# Side-chain replacements in an antibody Fv designed against an SCP2 domain-containing protein

The target was an SCP2 domain-containing protein from Mortierellaceae.

Target sequence: MSNRPSAKAIAKLNASTLFPEIRKEITANPSLFAIHGFFIFNITKRGVPMTEWYLLFQGFDAPAVVSQKRPEIPKAKRDQDPIPVAILQIEDSDLLNFMSGGLTGARGIVSGKIKIAGAIELAEQLEQIFKKAKGPEKTLAYLEHKRGKSERARARL

Starting Fv, with the heavy chain (HC) and light chain (LC) each numbered sequentially: VH: QVQLVQSGAEVKKPGSSVKVSCKASGYIFFIYSISWVRQAPGQGLEYLGYIYIVFGTTNYNDKFKGRVTITADKSTSTAYMELSSLRSEDTAVYYCARADYGSDSDGFDVWGQGTMVTVSS VL: DVVMTQSPLSLPVTLGQPASISCRSSQSFDEDYPGDPFYWFQQRPGQSPRRLIYKISNRDSGVPDRFSGSGSGTDFTLKISRVEAEDVGVYYCMQDLQFPPTFGQGTKLEIK

Co-folded model of the target and the binder:
């Protein structure tokens, strides 16, 4: 890995705001996110790796994990398939458009804004689940709320 | 059980090349990186480079740039390190190690057994 | 390249006594770098390196609690509270803050 980004640089990423909000949504809707899969979001800025976010879904067997710390990957039992894994690499700025619905997964892959490896069908499944949960609409509302707070704070100065 | 098993010892002449293999088992190979480190007899550890398996991204220590090539084969869960234009000072034990390609700094947790490469005229 | 300087390079210790190994980095690991990419490795005679400590102070699985890591900025320490015969070997610090990762020179721990 090249030079590591600072904690301040990581804290400014859209990913650092968006993934904690996604964690809240998943925790609030366990039946909607009752899939089996391990997702790795490799976040870049100007082509430089900044951080990774891990999403681990184990159906109803265990609570979902959303973390910057790599979780223990479940071992496949003898009579079960290994947990499917998908890795996405995306620029932090494109992540915002992706989560708010401005950039679809398919368009991101064709345009090269999203690199994907592993179980692509799993990533498509997660995207559809996110849409079903009104994730893009909630992301836009969240971002608009934060903009309004910032503007009101500046106006009082 | 997470394990890295390397190919056997090699004796090479100066100017030739060597390719060392590192076969991974017990974990999901392509979501990690593999790093290569060497140790000359009686000396310390020296880093050569890595490959991030999933995207094939490599980075090489400038000391070895132009002579080292690191590759991986996802279908066999095997990483390779090739060192060309061998010199006597390249005589060393070569190790592969599993590394993390993320911000958590939880890498170099598993090492291969080492491969002795002897370069002699 | 970041230079890692270990002290001492040779460490004879009586069984049951404490041991301390210092490592100084030419580049600061300030609190603004998440993950704290600083490691300690043990290499027993004739063996591969083994990770002991990652993230400055996190003990690896199976590492006895007599090993502890600490430090910040440029100064780091590995401590062994009570040295045992199996602790004989060479200890290396390593940074992965700036590419390439670099190792200290090694500290050879021996029993008196």

Nothing was measured in the laboratory; all structures and outcomes were computed predictions.

## 1. HC Ile31 to Asp and HC Tyr101 to Arg

Changing HC Ile31 to Asp and HC Tyr101 to Arg was predicted to destabilize the complex severely. In the parent sequence, HC Ile31 lay against target Ile40 and made a backbone hydrogen bond to target Arg70, while HC Tyr101 rested on target Pro49. The candidate could not be placed reliably on the target. Charges probably suited these nonpolar contacts poorly, although the two effects could not be separated.

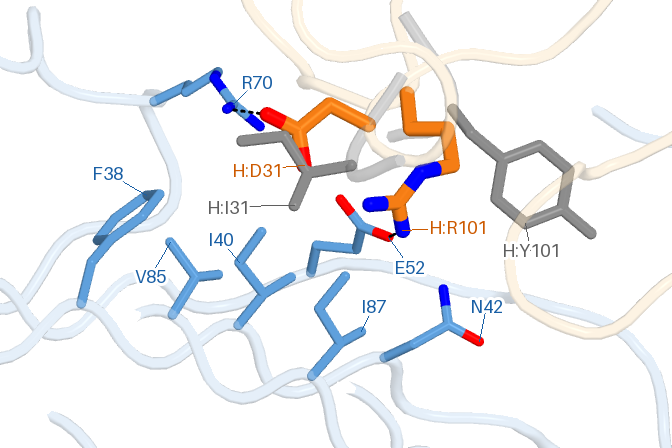
HC Ile31 to Asp and HC Tyr101 to Arg near target Ile40, Asn42 and Arg70, with old side chains in gray, new ones in orange and target residues in blue. Only one of the repeated predictions is pictured each time, with dashes for its possible hydrogen bonds; some don't hold up in repeat predictions, and the text doesn't count them.

## 2. HC Ile31 to Leu and LC Leu97 to Ile

With HC Ile31 changed to Leu and LC Leu97 to Ile, predicted affinity fell sharply. The parent residues had touched target Ile40 and paired with the backbone of target Arg4, respectively, and no dependable binding mode remained. Both replacements preserved size and hydrophobicity, which suggested that side-chain branching mattered at one or both sites.

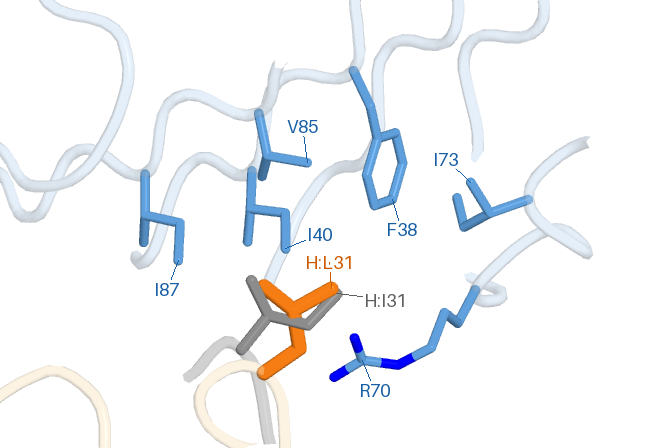
HC Ile31 to Leu, with target Phe38, Ile40 and Ile87.

## 3. HC Tyr32 to Arg and HC Tyr52 to Asn

The candidate carrying HC Tyr32 to Arg and HC Tyr52 to Asn came out far behind in the prediction. HC Tyr32 had leaned on target Arg70, and HC Tyr52 had hydrogen-bonded to target Glu52. The new arrangement was too uncertain to interpret. An arginine beside target Arg70 may have been repelled, and asparagine may have been too short to stand in for tyrosine.

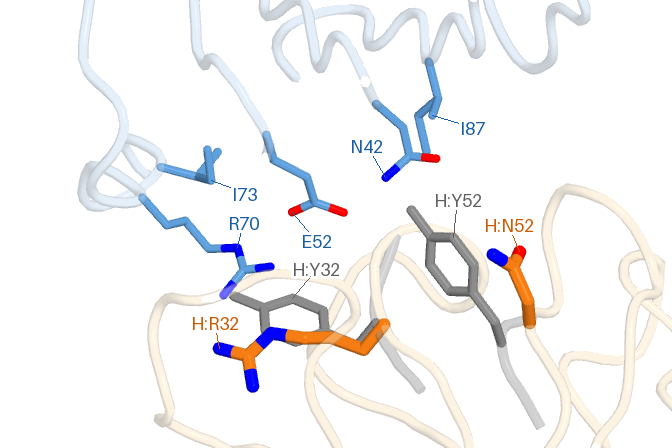
HC Tyr32 to Arg and HC Tyr52 to Asn, with target Asn42, Glu52 and Arg70.

## 4. HC Ile31 to Trp and LC Asp32 to Ile

Combining HC Ile31 to Trp with LC Asp32 to Ile gave a large predicted loss. Neither new residue could be positioned with confidence. The bulky indole may have crowded the site at target Ile40. LC Asp32 had bonded to target Ala7 through backbone atoms, which isoleucine also offers, but an effect on loop shape remained possible.

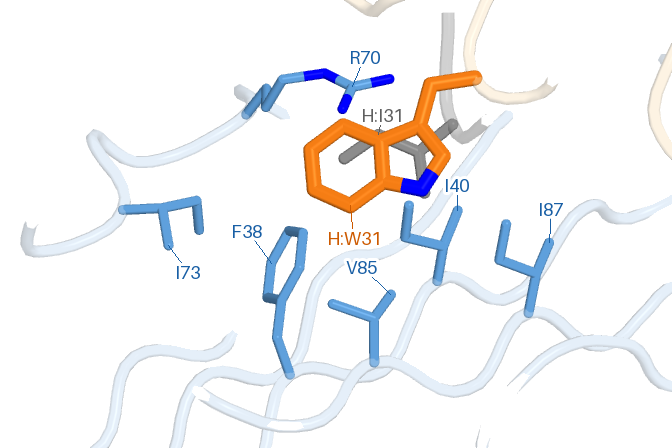
HC Ile31 to Trp, with target Phe38, Ile40 and Arg70.

## 5. LC Leu97 to Tyr

The replacement of LC Leu97 by Tyr left predicted affinity about level, and the parent sequence was retained. Both residues made the same main-chain hydrogen bond with target Arg4, which probably explained the tolerance in CDR-L3. Elsewhere, HC Phe30 lost contact with target Val85 at no evident cost.

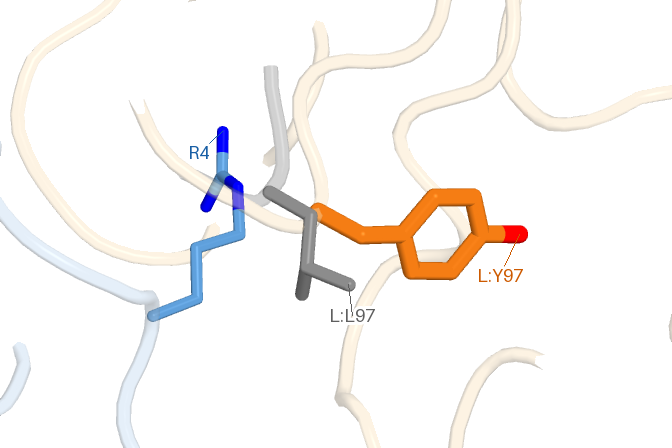
LC Leu97 to Tyr beside target Arg4.

## 6. LC Asp32 to Glu

Lengthening LC Asp32 to Glu was neutral in the prediction and was not carried forward. Glutamate kept both the negative charge and the backbone pairing with target Ala7, an interaction that an extra methylene would not be expected to disturb.

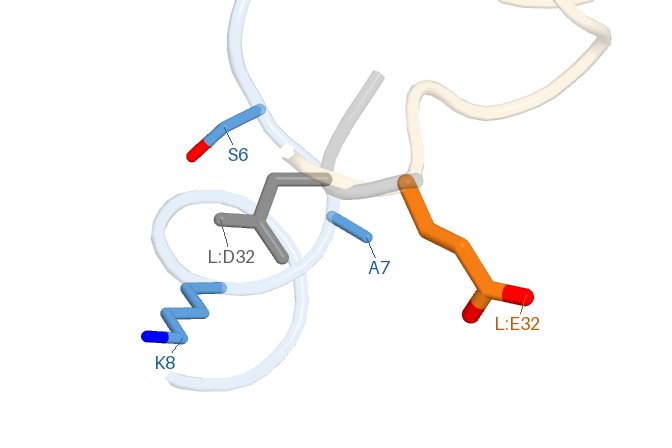
LC Asp32 to Glu, with target Ser6, Ala7 and Lys8.

## 7. HC Ile31 to Phe

On its own, HC Ile31 to Phe was predicted to destabilize the complex greatly. Where isoleucine had met target Ile40 and Arg70, phenylalanine yielded no trustworthy model of the interface. A change at this CDR-H1 position was thus sufficient for a large predicted loss. Together with the paired Asp, Leu and Trp candidates, this suggested a need for the compact, β-branched shape of isoleucine as well as its hydrophobicity.

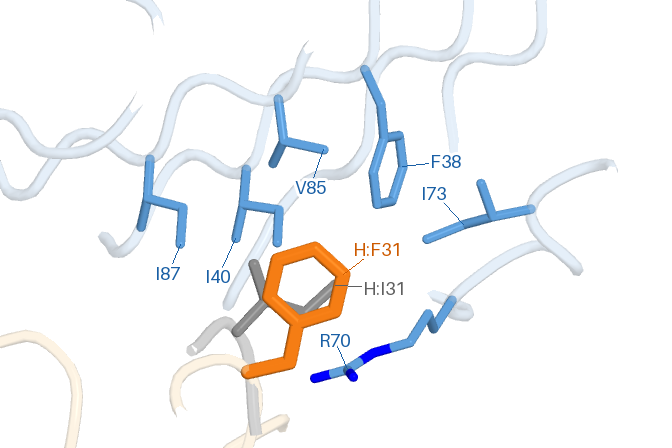
HC Ile31 to Phe, with target Ile40, Arg70 and Ile87.

## 8. HC Tyr52 to Phe and LC Pro37 to Ser

When HC Tyr52 to Phe was paired with LC Pro37 to Ser, predicted affinity fell steeply. The first replacement removed the hydroxyl available for bonding to target Glu52, and the second removed a rigid ring that had rested against target Arg4. Either could have been responsible, and the modelled complex was too uncertain to distinguish them.

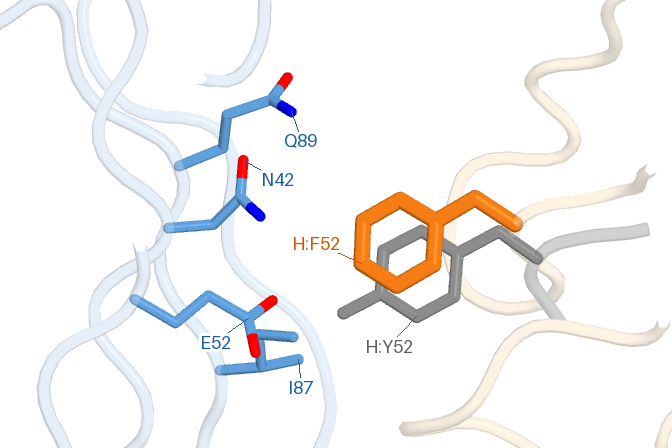
HC Tyr52 to Phe, with target Asn42 and Glu52.

## 9. HC Asp100 to Tyr

HC Asp100 to Tyr was predicted to stabilize the complex, and this candidate became the parent sequence. In CDR-H3, a salt bridge to target Arg70 gave way to tyrosine packing against the same residue. Arginine has a flat guanidinium group and an aliphatic stem, both plausible partners for an aromatic ring.

Neighboring contacts also shifted. HC Tyr52 moved its hydrogen bond from target Glu52 to target Asn42, and both HC Tyr52 and HC Tyr101 settled against that asparagine. HC Ile31 and HC Tyr32 lost their contacts with target Arg70. The predicted gain may therefore have reflected this wider adjustment too.

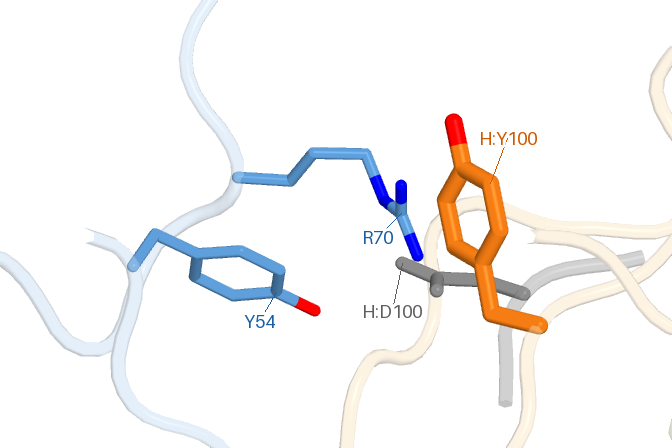
HC Asp100 to Tyr, with target Tyr54 and Arg70.

## 10. HC Tyr52 to Thr

Shortening HC Tyr52 to Thr produced a predicted loss. Tyrosine had both touched and hydrogen-bonded to target Asn42, whereas threonine made no consistent contact, and HC Phe55 also parted from target Ile116. A new contact between LC Pro34 and target Ser6 did not compensate. The site appeared to favor a long side chain with a polar tip, consistent with the earlier Asn and Phe candidates.

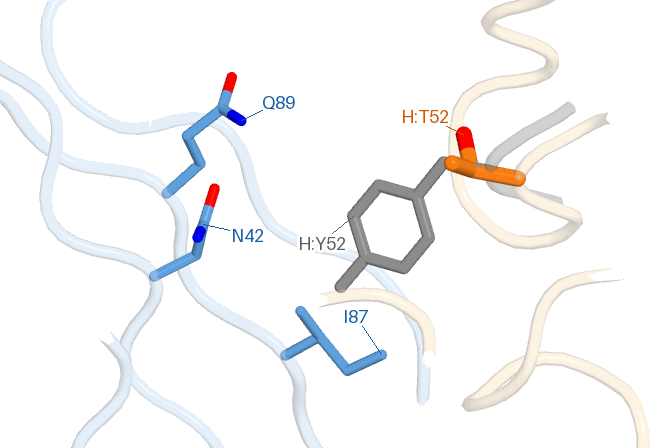
HC Tyr52 to Thr, with target Asn42, Ile87 and Gln89.

## 11. HC Phe30 to Asn

The HC Phe30 to Asn candidate came out behind in the prediction. The phenyl ring had covered a nonpolar patch formed by target Val85, Ile87 and Gly118, which the smaller, polar asparagine did not engage steadily. Uncovering this patch apparently outweighed two recovered interactions, HC Ile28 against target Ile73 and the HC Ile31 backbone bond to target Arg70.

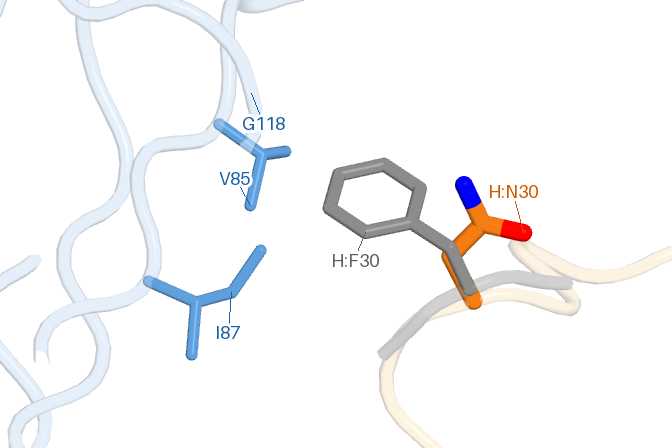
HC Phe30 to Asn, with target Val85, Ile87 and Gly118.

## 12. HC Ser103 to Val and LC Pro37 to Tyr

With HC Ser103 changed to Val and LC Pro37 to Tyr, predicted affinity rose, and both replacements entered the parent sequence. The serine had made backbone hydrogen bonds to target Arg4 and Glu52. Valine kept the latter and added packing against target Pro5, Met50 and Thr51. LC Tyr37 lay against target Arg4, as proline had. Elsewhere, HC Ile28 gained contact with target Ile73, and LC Leu97 lost its backbone bond to target Arg4. Greater burial of nonpolar surface was a plausible cause, but neither replacement was tested alone.

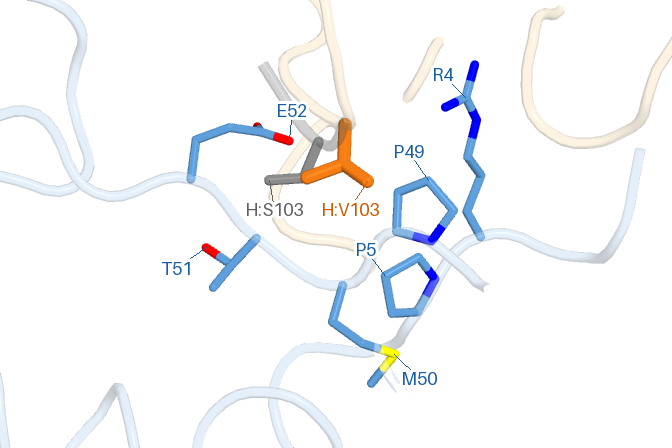
HC Ser103 to Val, with target Pro5, Met50, Thr51 and Glu52.

## 13. LC Phe99 to Ile

LC Phe99 to Ile was predicted to destabilize the complex. Although the phenylalanine had touched target Met1 in the starting design, neither it nor isoleucine held a persistent contact at this stage. Hydrogen bonds even reappeared from the HC Ile31 backbone to target Arg70 and from HC Tyr52 to target Glu52. The contacts did not explain the result.

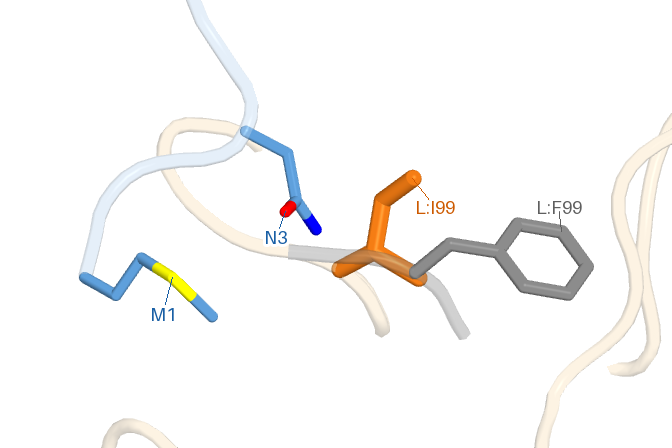
LC Phe99 to Ile, with target Met1 and Asn3.

## 14. HC Val103 to Lys

Changing HC Val103 to Lys made no appreciable difference to predicted affinity, so valine stayed. Lysine preserved the backbone bond to target Glu52 and the contact with target Thr51, while trading target Pro5 and Met50 for Ile10. Its methylene chain probably supplied a comparable nonpolar surface.

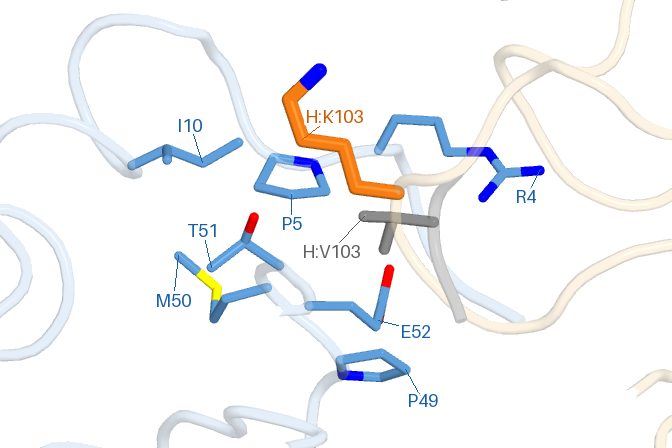
HC Val103 to Lys, with target Ile10, Thr51 and Glu52.

## 15. HC Phe30 to Leu and HC Val54 to Ile

Together, HC Phe30 to Leu and HC Val54 to Ile brought a large predicted loss. Leucine only grazed target Ile87, where phenylalanine had spanned target Val85, Ile87 and Gly118. HC Ile54 kept valine's contact with target Ile87 and added target Ala117. HC Ile28 reached target Val85, and HC Tyr101 left target Asn42. Poorer coverage of the nonpolar patch would agree with candidate 11, although the added bulk at HC position 54 could also have contributed.

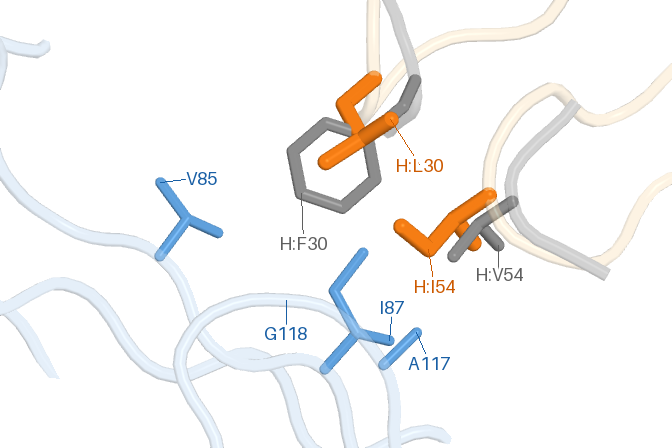
HC Phe30 to Leu and HC Val54 to Ile, with target Val85, Ile87, Ala117 and Gly118.

## 16. HC Val54 to Ala

The HC Val54 to Ala candidate came out ahead in the prediction and became the parent sequence. Valine had sat against target Ile87, whereas alanine merely brushed target Ile87 and Ala117. However, HC Phe30 and HC Phe55 both gained contact with target Ala117. The smaller CDR-H2 residue may have let these rings approach more closely, a reading compatible with the paired isoleucine result.

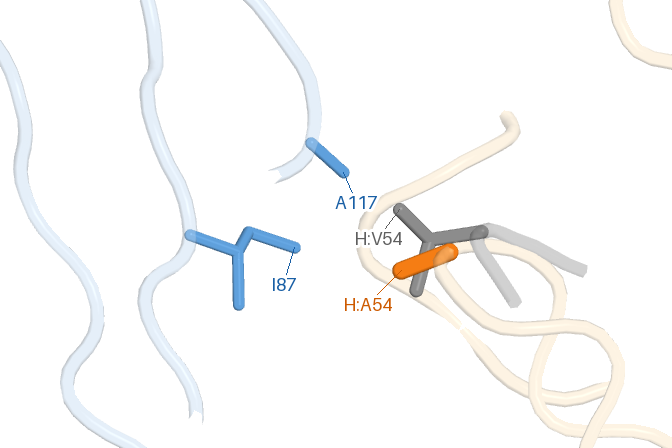
HC Val54 to Ala, with target Ile87 and Ala117.

## 17. LC Tyr33 to His

LC Tyr33 to His came out roughly even in the prediction and was not adopted. Histidine lay against target Arg4, as tyrosine had, and added hydrogen bonds to the backbone of target Arg4 and Pro5. These brought no clear benefit, perhaps because such bonds largely replace ones made with water.

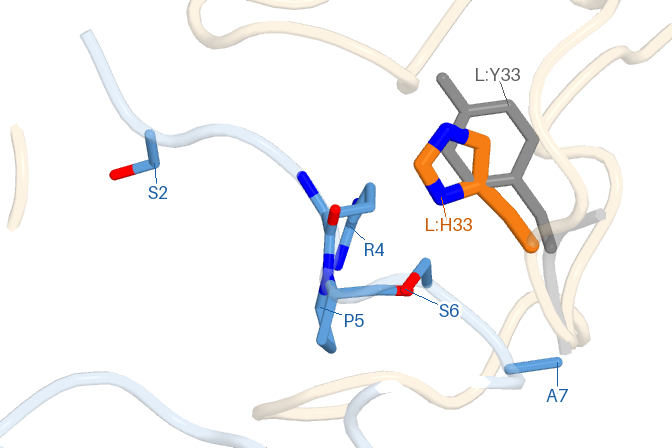
LC Tyr33 to His, with target Arg4, Pro5 and Ser6.

## Final design and predicted preferences of the target

The best design was candidate 16, which carried HC Val54 to Ala, HC Asp100 to Tyr, HC Ser103 to Val and LC Pro37 to Tyr. It came out far ahead of the starting design in the prediction, with a confidently modelled interface.

Final sequence: VH: QVQLVQSGAEVKKPGSSVKVSCKASGYIFFIYSISWVRQAPGQGLEYLGYIYIAFGTTNYNDKFKGRVTITADKSTSTAYMELSSLRSEDTAVYYCARAYYGVDSDGFDVWGQGTMVTVSS VL: DVVMTQSPLSLPVTLGQPASISCRSSQSFDEDYPGDYFYWFQQRPGQSPRRLIYKISNRDSGVPDRFSGSGSGTDFTLKISRVEAEDVGVYYCMQDLQFPPTFGQGTKLEIK

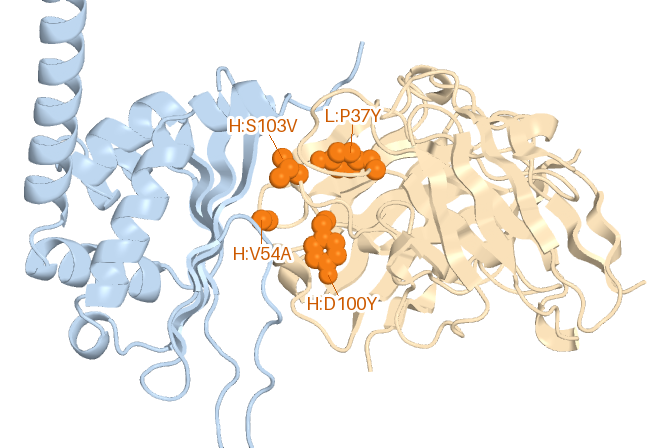
The final complex, with the target in pale blue, the Fv in pale orange and side chains that differ from the start as orange spheres.

The predictions favored aromatic coverage of the target's nonpolar strand surface around Val85, Ile87 and Ala117, supplied by HC Phe30 and HC Phe55, with a small residue at HC position 54. Alongside these, they favored isoleucine at HC position 31 against target Ile40 and Ile87, and tyrosine at HC position 52 reaching target Asn42, which HC Tyr101 also contacted. Facing target Arg70, tyrosine at HC position 100 was preferred to a salt-bridging aspartate. At HC position 103, valine and lysine served about equally, each touching target Thr51 and bonding through the backbone to target Glu52.

The light chain held the target's N-terminal segment. LC Asp96 formed a salt bridge with target Arg4, which was surrounded by LC Tyr33, Tyr37 and Leu97, and the LC Asp32 backbone paired with target Ala7. This region tolerated Glu, His and Tyr at LC positions 32, 33 and 97, respectively, without a predicted gain.

The predictions argued against reshaping HC Ile31, shrinking HC Phe30 or shortening HC Tyr52. They also disfavored isoleucine in place of LC Phe99, even though that residue lacked a lasting contact with the target.